Designing a nanobody against a DUF3892 domain-containing protein

The target is a DUF3892 domain-containing protein from the TACK group: MGKWADYLISAVKYDTKNRIIQVRQHQDFGEKIDEGEIIDRDTLTSNLKHGKTYMTVFSSNNNWKPGDYVRIVKMSGSYSIRTDSNKVEHDNLKFVLELE

The starting nanobody, numbered sequentially along its chain: EVQLVESGGGLVQAGGSLRLSCAASGRTSSIGMMGWFRQAPGKERTFVARIIWSDGSTYYADSVKGRFTISRDNAKNTVYLQMNSLKPEDTAIYYCAALSIFSGGDLRTYWGQGTQVTVSS

The two are predicted to dock like this:
């Protein structure tokens, strides 16, 4: 079954060090996209490392819009999760709705 | 509801070109992006290309980069797939798809009925 990505991310929560700690993901089954669930950073990281694809969606002017694919960028002893190809710690998830 | 109707499929010789069209109707204001998928005989439906409705940015599967071009006509709510340098492995049913995003955060994919593309050697 064709799908846009394995998952879509509609919301994100950051800790005080601007690390992603939780996301709301929606599984794309091709014919249906589910209602979504909250997962933690470890689950998101494991899915990305195992080749699962993620795409963001965000709200603009009371309309939801598709965003970009999510990637993991490995560094010495660490990693970051971001939506663009830039080699920068900052990501583009600023537009994704933040969880309370 | 969103309805999608594909057209432009047919039989073409290898190296040839075809242009597919997909017209959207119904609740089209909810469409965030449109795209094309294909299903070869005995295979799963796979992603080909998509275009984001608001800014026109595109993304292509590696197997079609440089040969296929997705485009849109916002006034007609229509997306196109220009397929050049066609190969026998491009033979498939091509499906138009739209990702709609509704108030309340609901996400839905709508599918067309598909159009057959056959590339002969």
């Amino acid at each position: 079954m064709g799908k846009w990505a394995d998952y879509l991310i509609s919301a994100v929560k950051y800790d005080t060090k601007n690390r992603i700690i939780q996301v709301r993901q929606h599984q794309d089954f091709g014919e249906k996209i589910d209602e979504g669930e909250i997962i933690d950073r470890d689950t998101l990281t494991s899915n990305l490392k195992h080749g699962k694809t993620y795409m963001t969606v965000f709200s603009s002017n009371n309309n939801w819009k598709p965003g970009d694919y999510v990637r993991i960028v490995k560094m010495s002893g660490s990693y970051s999760i971001r939506t663009d190809s830039n080699k920068v710690e900052h990501d583009n998830l600023k537009f994704v709705l933040e969880l309370e | 509801e969103v309805q999608l109707v594909e057209s432009g499929g047919g039989l073409v010789q290898a190296g040839g070109s075809l242009r597919l069209s997909c017209a959207a109707s119904g609740r089209t204001s909810s469409i965030g992006m449109m795209g094309w998928f294909r299903q070869a005989p005995g295979k799963e439906r796979t992603f080909v290309a998509r275009i984001i409705w608001s800014d026109g940015s595109t993304y292509y599967a590696d197997s079609v980069k440089g040969r296929f071009t997705i485009s849109r006509d916002n006034a007609k709510n229509t997306v196109y797939l220009q397929m050049n340098s066609l190969k026998p492995e491009d033979t498939a049913i091509y499906y138009c798809a739209a990702l709609s995003i509704f108030s309340g955060g609901d996400l839905r994919t709508y599918w067309g009925q598909g159009t057959q593309v056959t590339v002969s050697s």

All structures and outcomes here come from a prediction model, and real binding may differ.

1. A98G/L99I/I101L/G105R alters CDR3, where Ala98 grazes the target's Trp4, Leu99 rests against it, Ile101 meets target Trp64 and Lys65, and Gly105 brushes Trp64. Predicted recognition of the target is poorer than with the starting design, which remains the template (the best design so far). The model finds no reliable pose. Leucine and isoleucine branch at different points, so even these swaps could disturb packing, as could the two glycine changes.

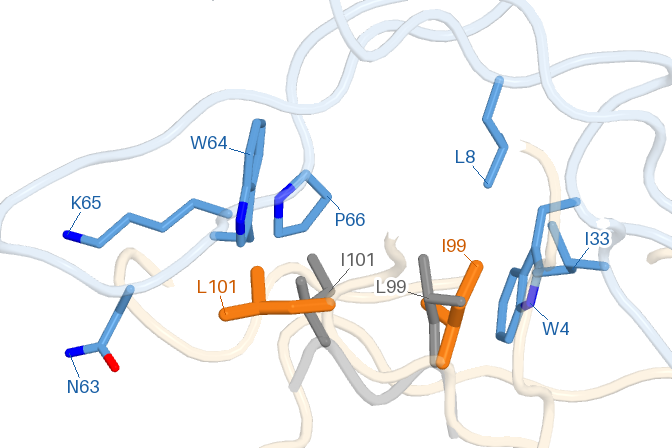
I101L and L99I, laid onto the earlier pose near target Trp4, Trp64 and Lys65, with old side chains gray, new ones orange and target residues blue. Only one of the repeated predictions is pictured each time, with dashes for its possible hydrogen bonds; the text counts only contacts that most of the models share.

2. A97W/D106E changes CDR3's Ala97, which sits against target Trp4, and Asp106, which has no steady partner. Probably, the pair leaves the binder holding the target much less tightly, and the template stays. No dependable pose emerges. The likelier culprit is the tryptophan, which puts a double ring where only a methyl group lay beside the target's own tryptophan.

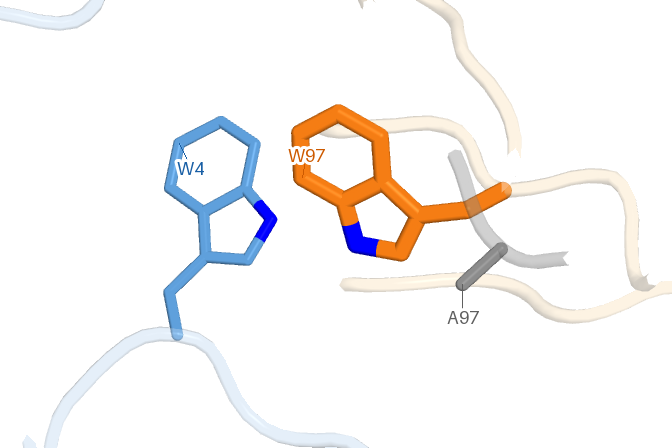
A97W beside target Trp4.

3. G35S/Y59S replaces Gly35 in CDR1, just within reach of target Trp4, and Tyr59 in CDR2, which leans on target Tyr69. By the model's reckoning, this variant is a weaker binder than the template, and it is dropped. Its placement is uncertain. Serine may crowd Trp4 at position 35, or be too small to replace the aromatic contact at 59.

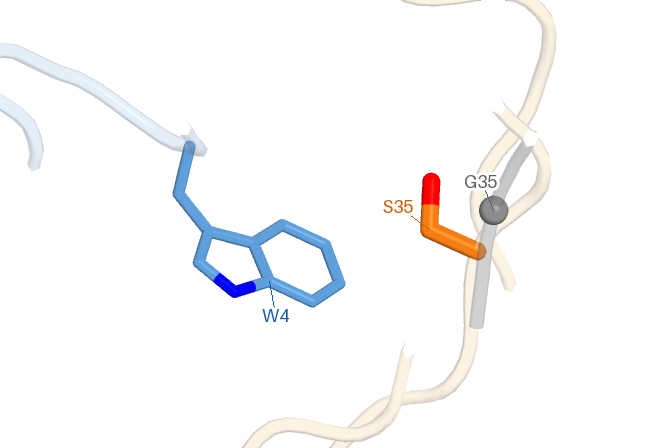
G35S beside target Trp4.

4. In I52V/D106Y/L107F, CDR2's Ile52 starts against target Pro66, Asp106 is unengaged, and CDR3's Leu107 lies on target Leu8, His26, Ile33 and Val57. The predicted outcome is a gain of affinity, making this the new template. Val52 keeps Pro66, Tyr106 skims target Glu35, and Phe107 retains the leucine's partners, though framework Trp111 stops packing against target Gly30. A broad ring plausibly covers this largely hydrophobic patch better, but the three mutations share the credit.

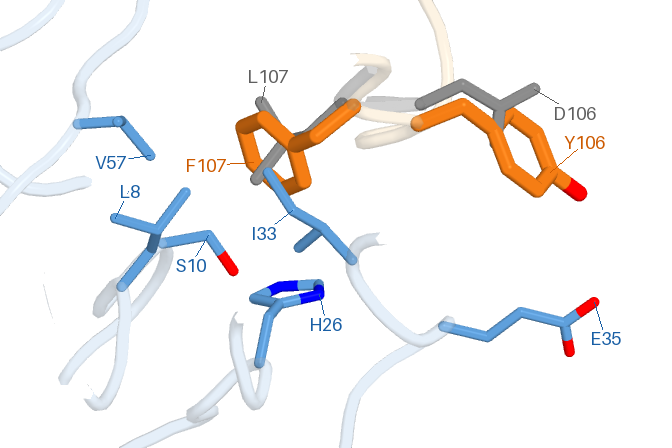
L107F and D106Y with target Leu8, His26, Ile33, Glu35 and Val57.

5. R50T/G105S removes CDR2's Arg50, which lies against target Trp4, and Gly105, now faintly touching target His26. Predicted binding trails that of the template, which is kept. The model cannot place the variant with confidence. Threonine is probably too short to reach Trp4 as arginine does, and serine may restrict the CDR3 backbone.

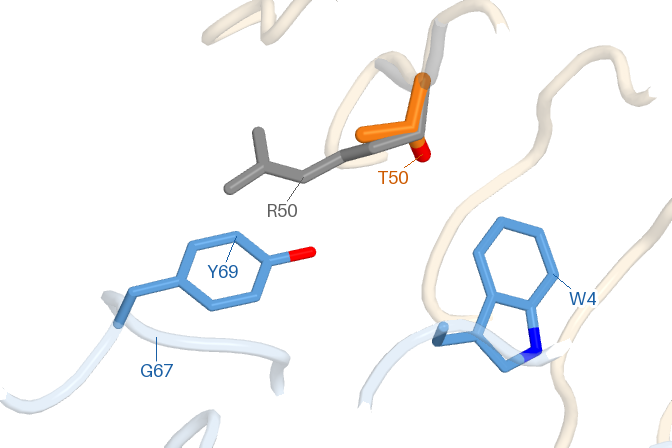
R50T, laid onto the earlier pose, near target Trp4, Gly67 and Tyr69.

6. M33I/V52I/F107G changes CDR1's Met33, which spans target Trp4, Met55 and Pro66, along with Val52 on Pro66 and Phe107 on the Leu8 patch. Modelled recognition is far poorer than the template's, so the variant is discarded. It has no trustworthy pose. Ile52 was accommodated in the starting design, so suspicion falls on stripping the side chain from 107 and swapping flexible methionine for a branched residue.

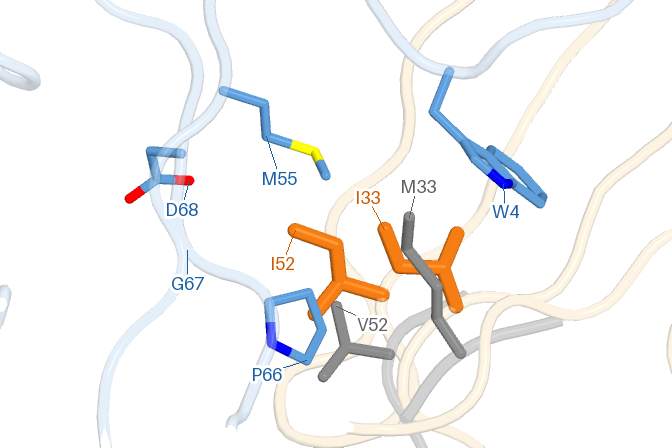
M33I and V52I near target Trp4, Met55 and Pro66.

7. I101M/T109G concerns two CDR3 residues: Ile101, in contact with target Trp64, Lys65 and Pro66, and Thr109, which touches and hydrogen-bonds to target Trp4. The pair is expected to leave the binder gripping much more tightly, and it becomes the template. Met101 keeps those partners and also reaches target Val57, presumably thanks to its longer, unbranched side chain. Gly109 only skims target Gly30, Glu31 and Ile33, while the binder's Ala98 backbone now hydrogen-bonds to Trp4. Binder Arg50 gains a salt bridge to target Asp68, and Phe47 meets target Tyr69, as framework Phe37 and Arg45 give up contacts at the target's N-terminus. With so much rearranged, neither mutation can claim the gain alone.

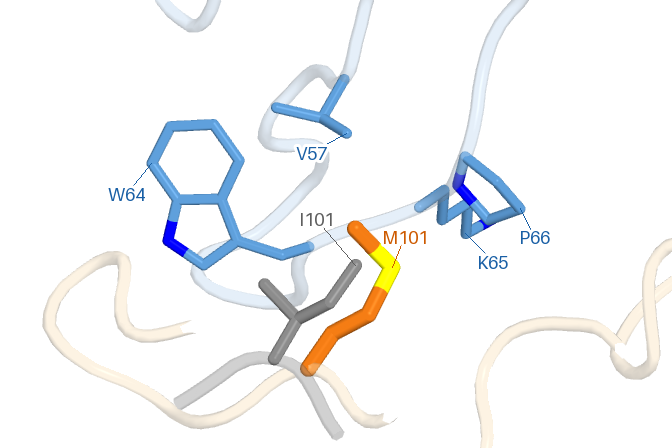
I101M with target Val57, Trp64, Lys65 and Pro66.

8. G32D/G35I adds side chains at two CDR1 glycines, Gly32 at the edge of target Pro66 and Gly35 at the edge of Trp4. The model rates this a far weaker binder, and the template is unchanged. No convincing pose is found. As with the earlier serine, a side chain at 35 may intrude on Trp4's space, though the new charge at 32 could also hurt.

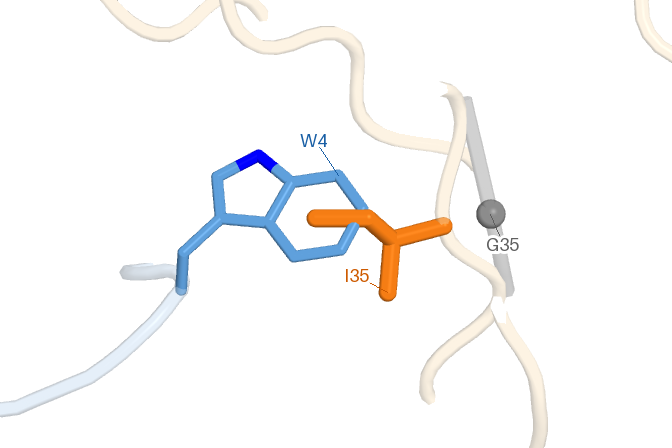
G35I, laid onto the earlier pose, beside target Trp4.

9. G32I/M34Y/S54A/F107V changes Gly32, Met34 and Ser54, which lightly touch target Pro66, Trp4 and Lys65 respectively, plus Phe107, whose patch now includes target Trp64. The prediction is a large loss of affinity, so none is kept. The complex is not confidently resolved. Valine likely covers too little of the patch, and two bulky additions may distort CDR1.

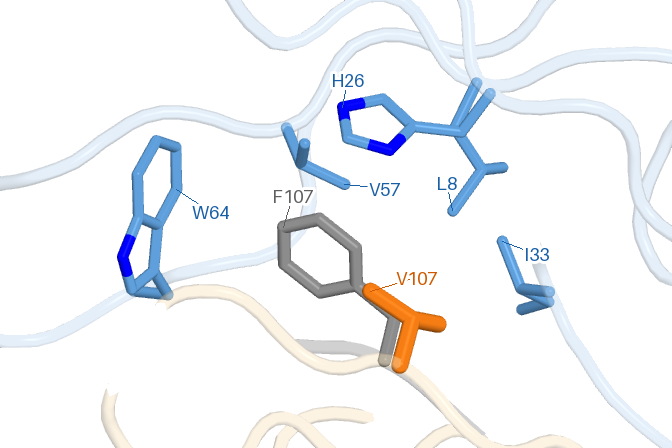
F107V, laid onto the earlier pose, near target Leu8, His26, Ile33, Val57 and Trp64.

10. V52L/F107T swaps Val52, on target Pro66, and Phe107, on the hydrophobic patch. Computed binding falls far short of the template's, and the variant is set aside. The pose shifts. Thr107 leaves the patch and hydrogen-bonds to target Asp28 and, backbone to backbone, Glu31, while Leu52 merely brushes target Gly67 and Asp68. Binder Phe102 moves onto target Leu8, and Met101 loses Val57. The new polar bonds apparently do not repay the lost packing.

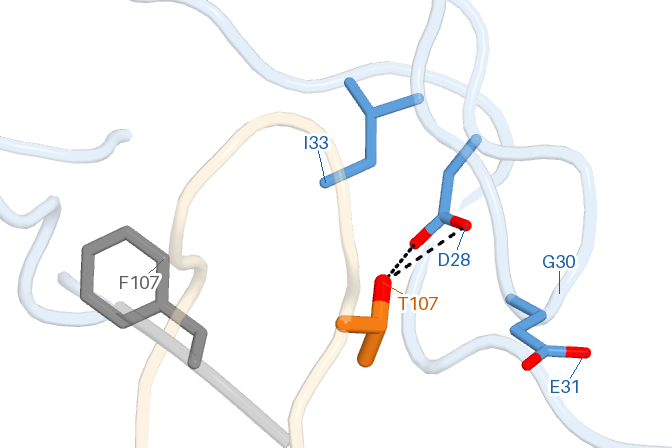
F107T near target Asp28, Glu31 and Ile33, with the old binder laid onto the new pose.

11. A97S/F102R changes Ala97, against target Trp4, and CDR3's Phe102, in glancing contact with target Trp64. Recognition is predicted to be much poorer, so the template holds. Ser97 still meets Trp4 and hydrogen-bonds to it, but the bond from the binder's Ala98 backbone disappears. Arg102 remains peripheral. Burying a hydroxyl may be costly, though these modest contact changes do not explain so large a drop.

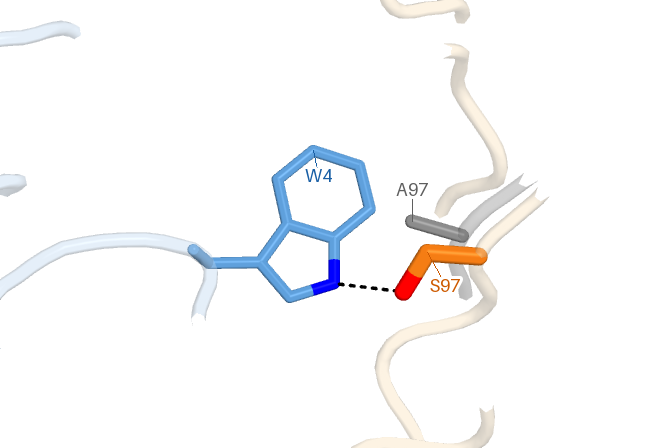
A97S with target Trp4.

12. In R50H/S54R/G104S/G105S, the outgoing Arg50 touches target Trp4, hydrogen-bonds to the Gly67 backbone and pairs with Asp68. Ser54 grazes target Lys65, both glycines graze Trp64, and Gly105 also nears His26. Probably, the binder now attaches far less tightly, and the mutations are dropped. His50 contacts Trp4 and target Tyr69 but loses arginine's polar links, likely for lack of length and charge. Arg54 and Ser105 make only faint contacts. Ser104 settles against Trp64 while binder Phe107 loses it, suggesting a reshaped loop.

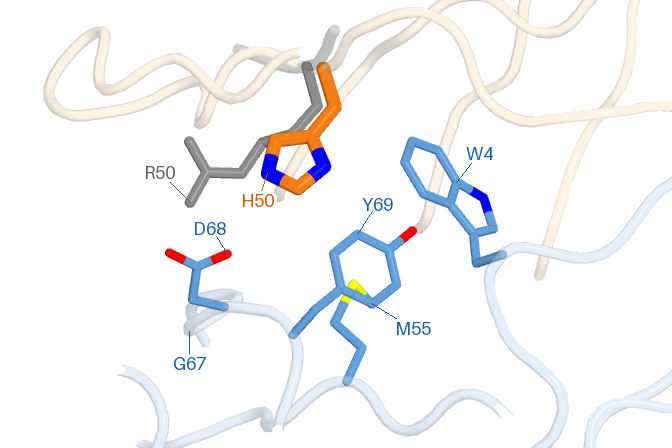
R50H among target Trp4, Gly67, Asp68 and Tyr69.

13. A97L/S103Y enlarges Ala97, next to target Trp4, and CDR3's Ser103, at the fringe of target Trp64. By the model's reckoning this is a much weaker binder, and the template stands. No reliable pose results. Tryptophan, serine and now leucine at 97 all accompany large losses, hinting at a tight, nonpolar space, although each comes with a second mutation.

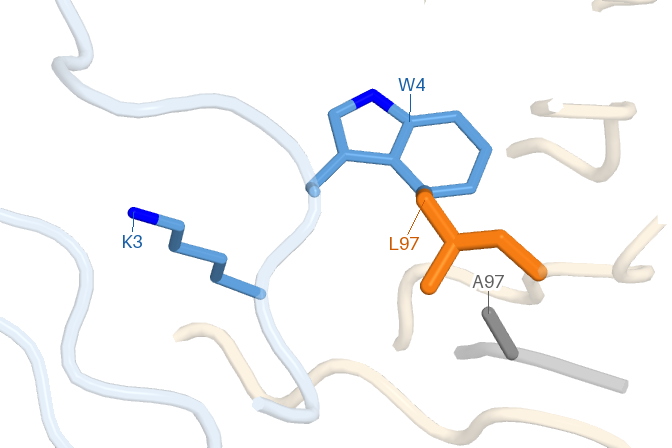
A97L near target Lys3 and Trp4.

14. Y106R/F107P/G109L rewrites the end of CDR3, where Tyr106 skims target Glu35, Phe107 covers the hydrophobic patch, and Gly109 brushes target Gly30, Glu31 and Ile33. A large loss of affinity is predicted, and nothing carries forward. The model cannot settle on a pose. Proline removes the aromatic surface and constrains the backbone, and leucine may be too bulky at 109.

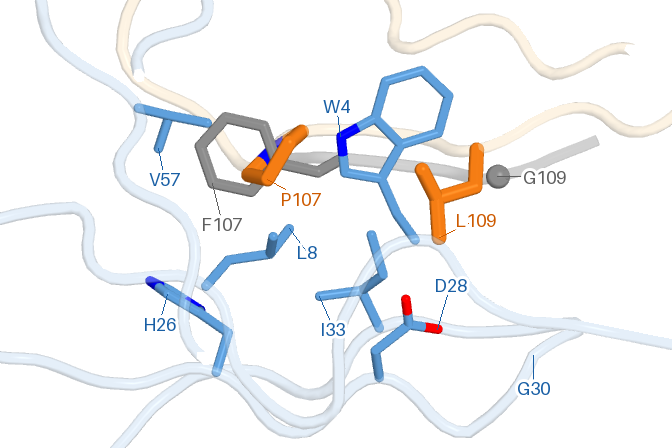
F107P and G109L near target Trp4, Leu8, His26, Gly30, Ile33 and Val57.

15. M34V/S100A/Y106E/G109T changes residues with little direct role: Met34 grazes target Trp4, Ser100 has no steady partner, Tyr106 skims target Glu35, and Gly109 lies near the target's Gly30. Predicted binding surpasses the template's, and this variant takes its place. The restored Thr109 again touches and hydrogen-bonds to Trp4, and binder Phe37 regains target Gly2 and Lys3. Gone are the Ala98 bond to Trp4, the Arg50 salt bridge and Phe47's contact with target Tyr69. Val34 stays marginal, and Ala100 and Glu106 have no steady contact. Closer enclosure of Trp4 may explain the gain, though the other mutations could help shape the loops.

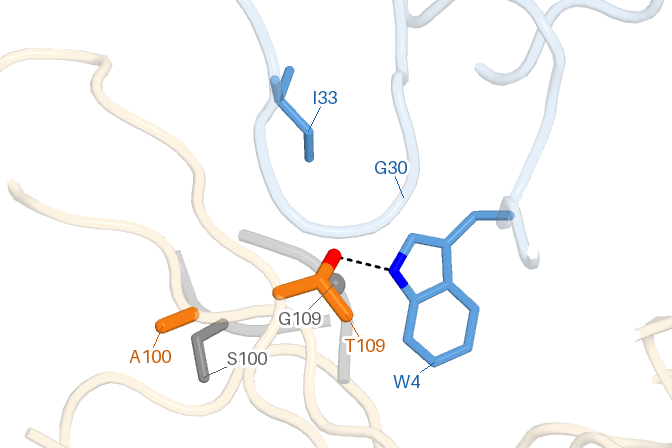
G109T and S100A with target Trp4, Gly30 and Ile33.

16. M33I/V34M/F107L changes Met33, on target Trp4, Met55 and Pro66; Val34, just reaching Trp4; and Phe107, now on target Leu8, Ser10, His26, Ile33, Val57 and Trp64. Modelled recognition is far poorer, so the template is retained. Ile33 of the binder loses Pro66, Leu107 misses Ser10 and Trp64, and Met34 remains marginal. Binder Met101 also slips off target Lys65 and Pro66. Despite some new contacts elsewhere, the shorter side chains seem to leave this surface less well covered.

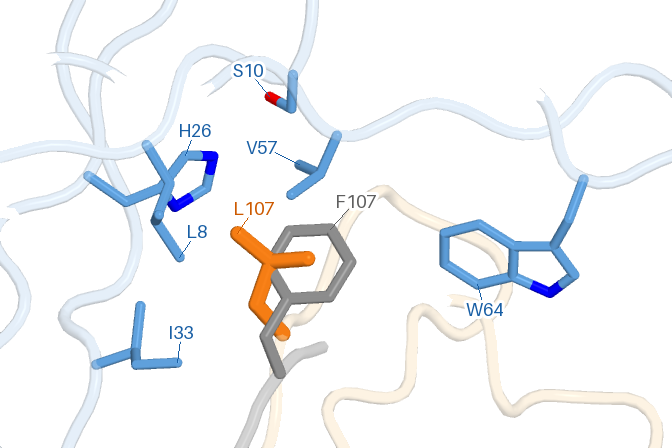
F107L with target Leu8, Ser10, His26, Ile33, Val57 and Trp64.

17. V34L/R50K makes conservative swaps at Val34, which grazes target Trp4, and Arg50, which lies against it. The binder is expected to hold less tightly, and neither swap is adopted. Leu34 stays peripheral. Lys50 keeps Trp4 and adds packing and a hydrogen bond with target Tyr69, but binder Tyr59 loses that residue. Framework Arg45 gains a salt bridge to target Glu31. Charge alone may not replace arginine's flat guanidinium group, though the contacts give no clear answer.

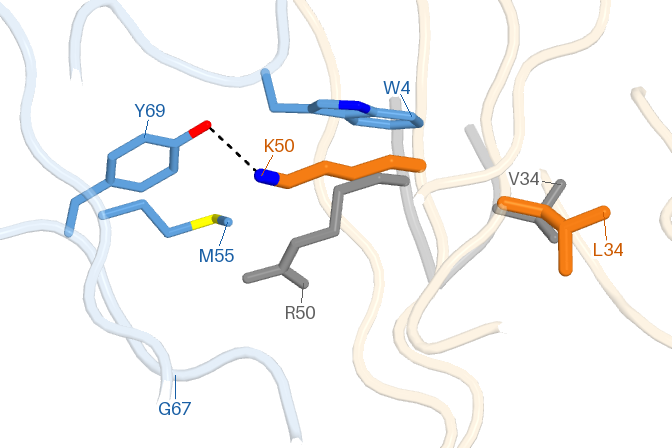
R50K and V34L near target Trp4, Met55, Gly67 and Tyr69.

18. L99A/F102Y changes Leu99, against target Trp4, and Phe102, lightly touching target Trp64. The model judges this a far weaker binder, leaving the template in place. Ala99 still meets Trp4, and Tyr102 only brushes target Asn63 and Trp64. Binder Phe107 turns to Trp4 and abandons target His26 and Val57, while Met101 also loses Val57. Arg50 gains target Asp68 and Tyr69, without rescuing the variant. Leu99 may act as a spacer that holds its CDR3 neighbors in position.

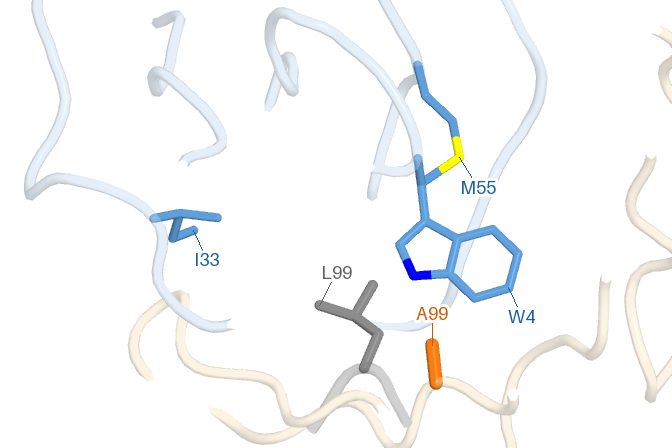
L99A near target Trp4, Ile33 and Met55.

The best design overall is variant 15, carrying M34V/I52V/S100A/I101M/D106E/L107F. It has a confidently modelled interface and is predicted to bind far better than the starting nanobody.

Its sequence: EVQLVESGGGLVQAGGSLRLSCAASGRTSSIGMVGWFRQAPGKERTFVARIVWSDGSTYYADSVKGRFTISRDNAKNTVYLQMNSLKPEDTAIYYCAALAMFSGGEFRTYWGQGTQVTVSS

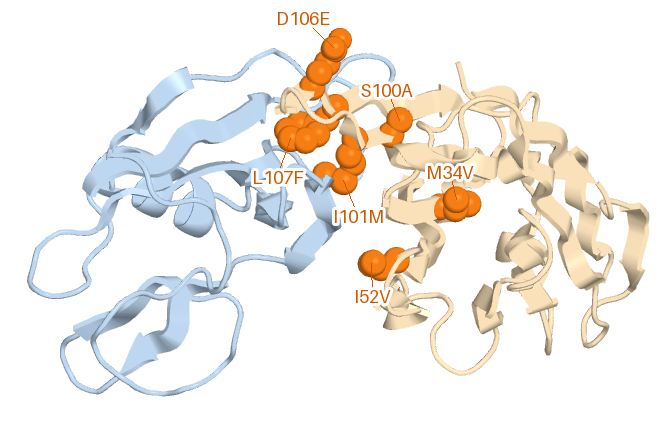
The final complex, with the target pale blue, the binder pale orange and side chains that differ from the start as orange spheres.

The predictions favor a binder that surrounds the target's Trp4 with Met33, Phe37, Arg50, Ala97, Leu99 and Thr109. That suggests small residues at 35 and 97 to leave room, flexible methionine at 33, leucine's bulk at 99 and arginine at 50. Position 109 can take threonine, with its hydrogen bond, or glycine.

They also favor an aromatic ring at 107 over the target's Leu8, His26, Ile33 and Val57, and a long, flexible hydrophobic side chain at 101 reaching target Val57, Trp64, Lys65 and Pro66. Binder Val52 and Tyr59 cover target Pro66 and Tyr69, while framework Glu44, Arg45 and Trp111 hold the target's N-terminus and Gly30. Position 106 appears tolerant.

What the predictions disfavor is shrinking 99 or 107, crowding Trp4, replacing Arg50, and trading hydrophobic packing for extra polar bonds. Because every variant combines mutations, these preferences are inferences from the pattern across variants.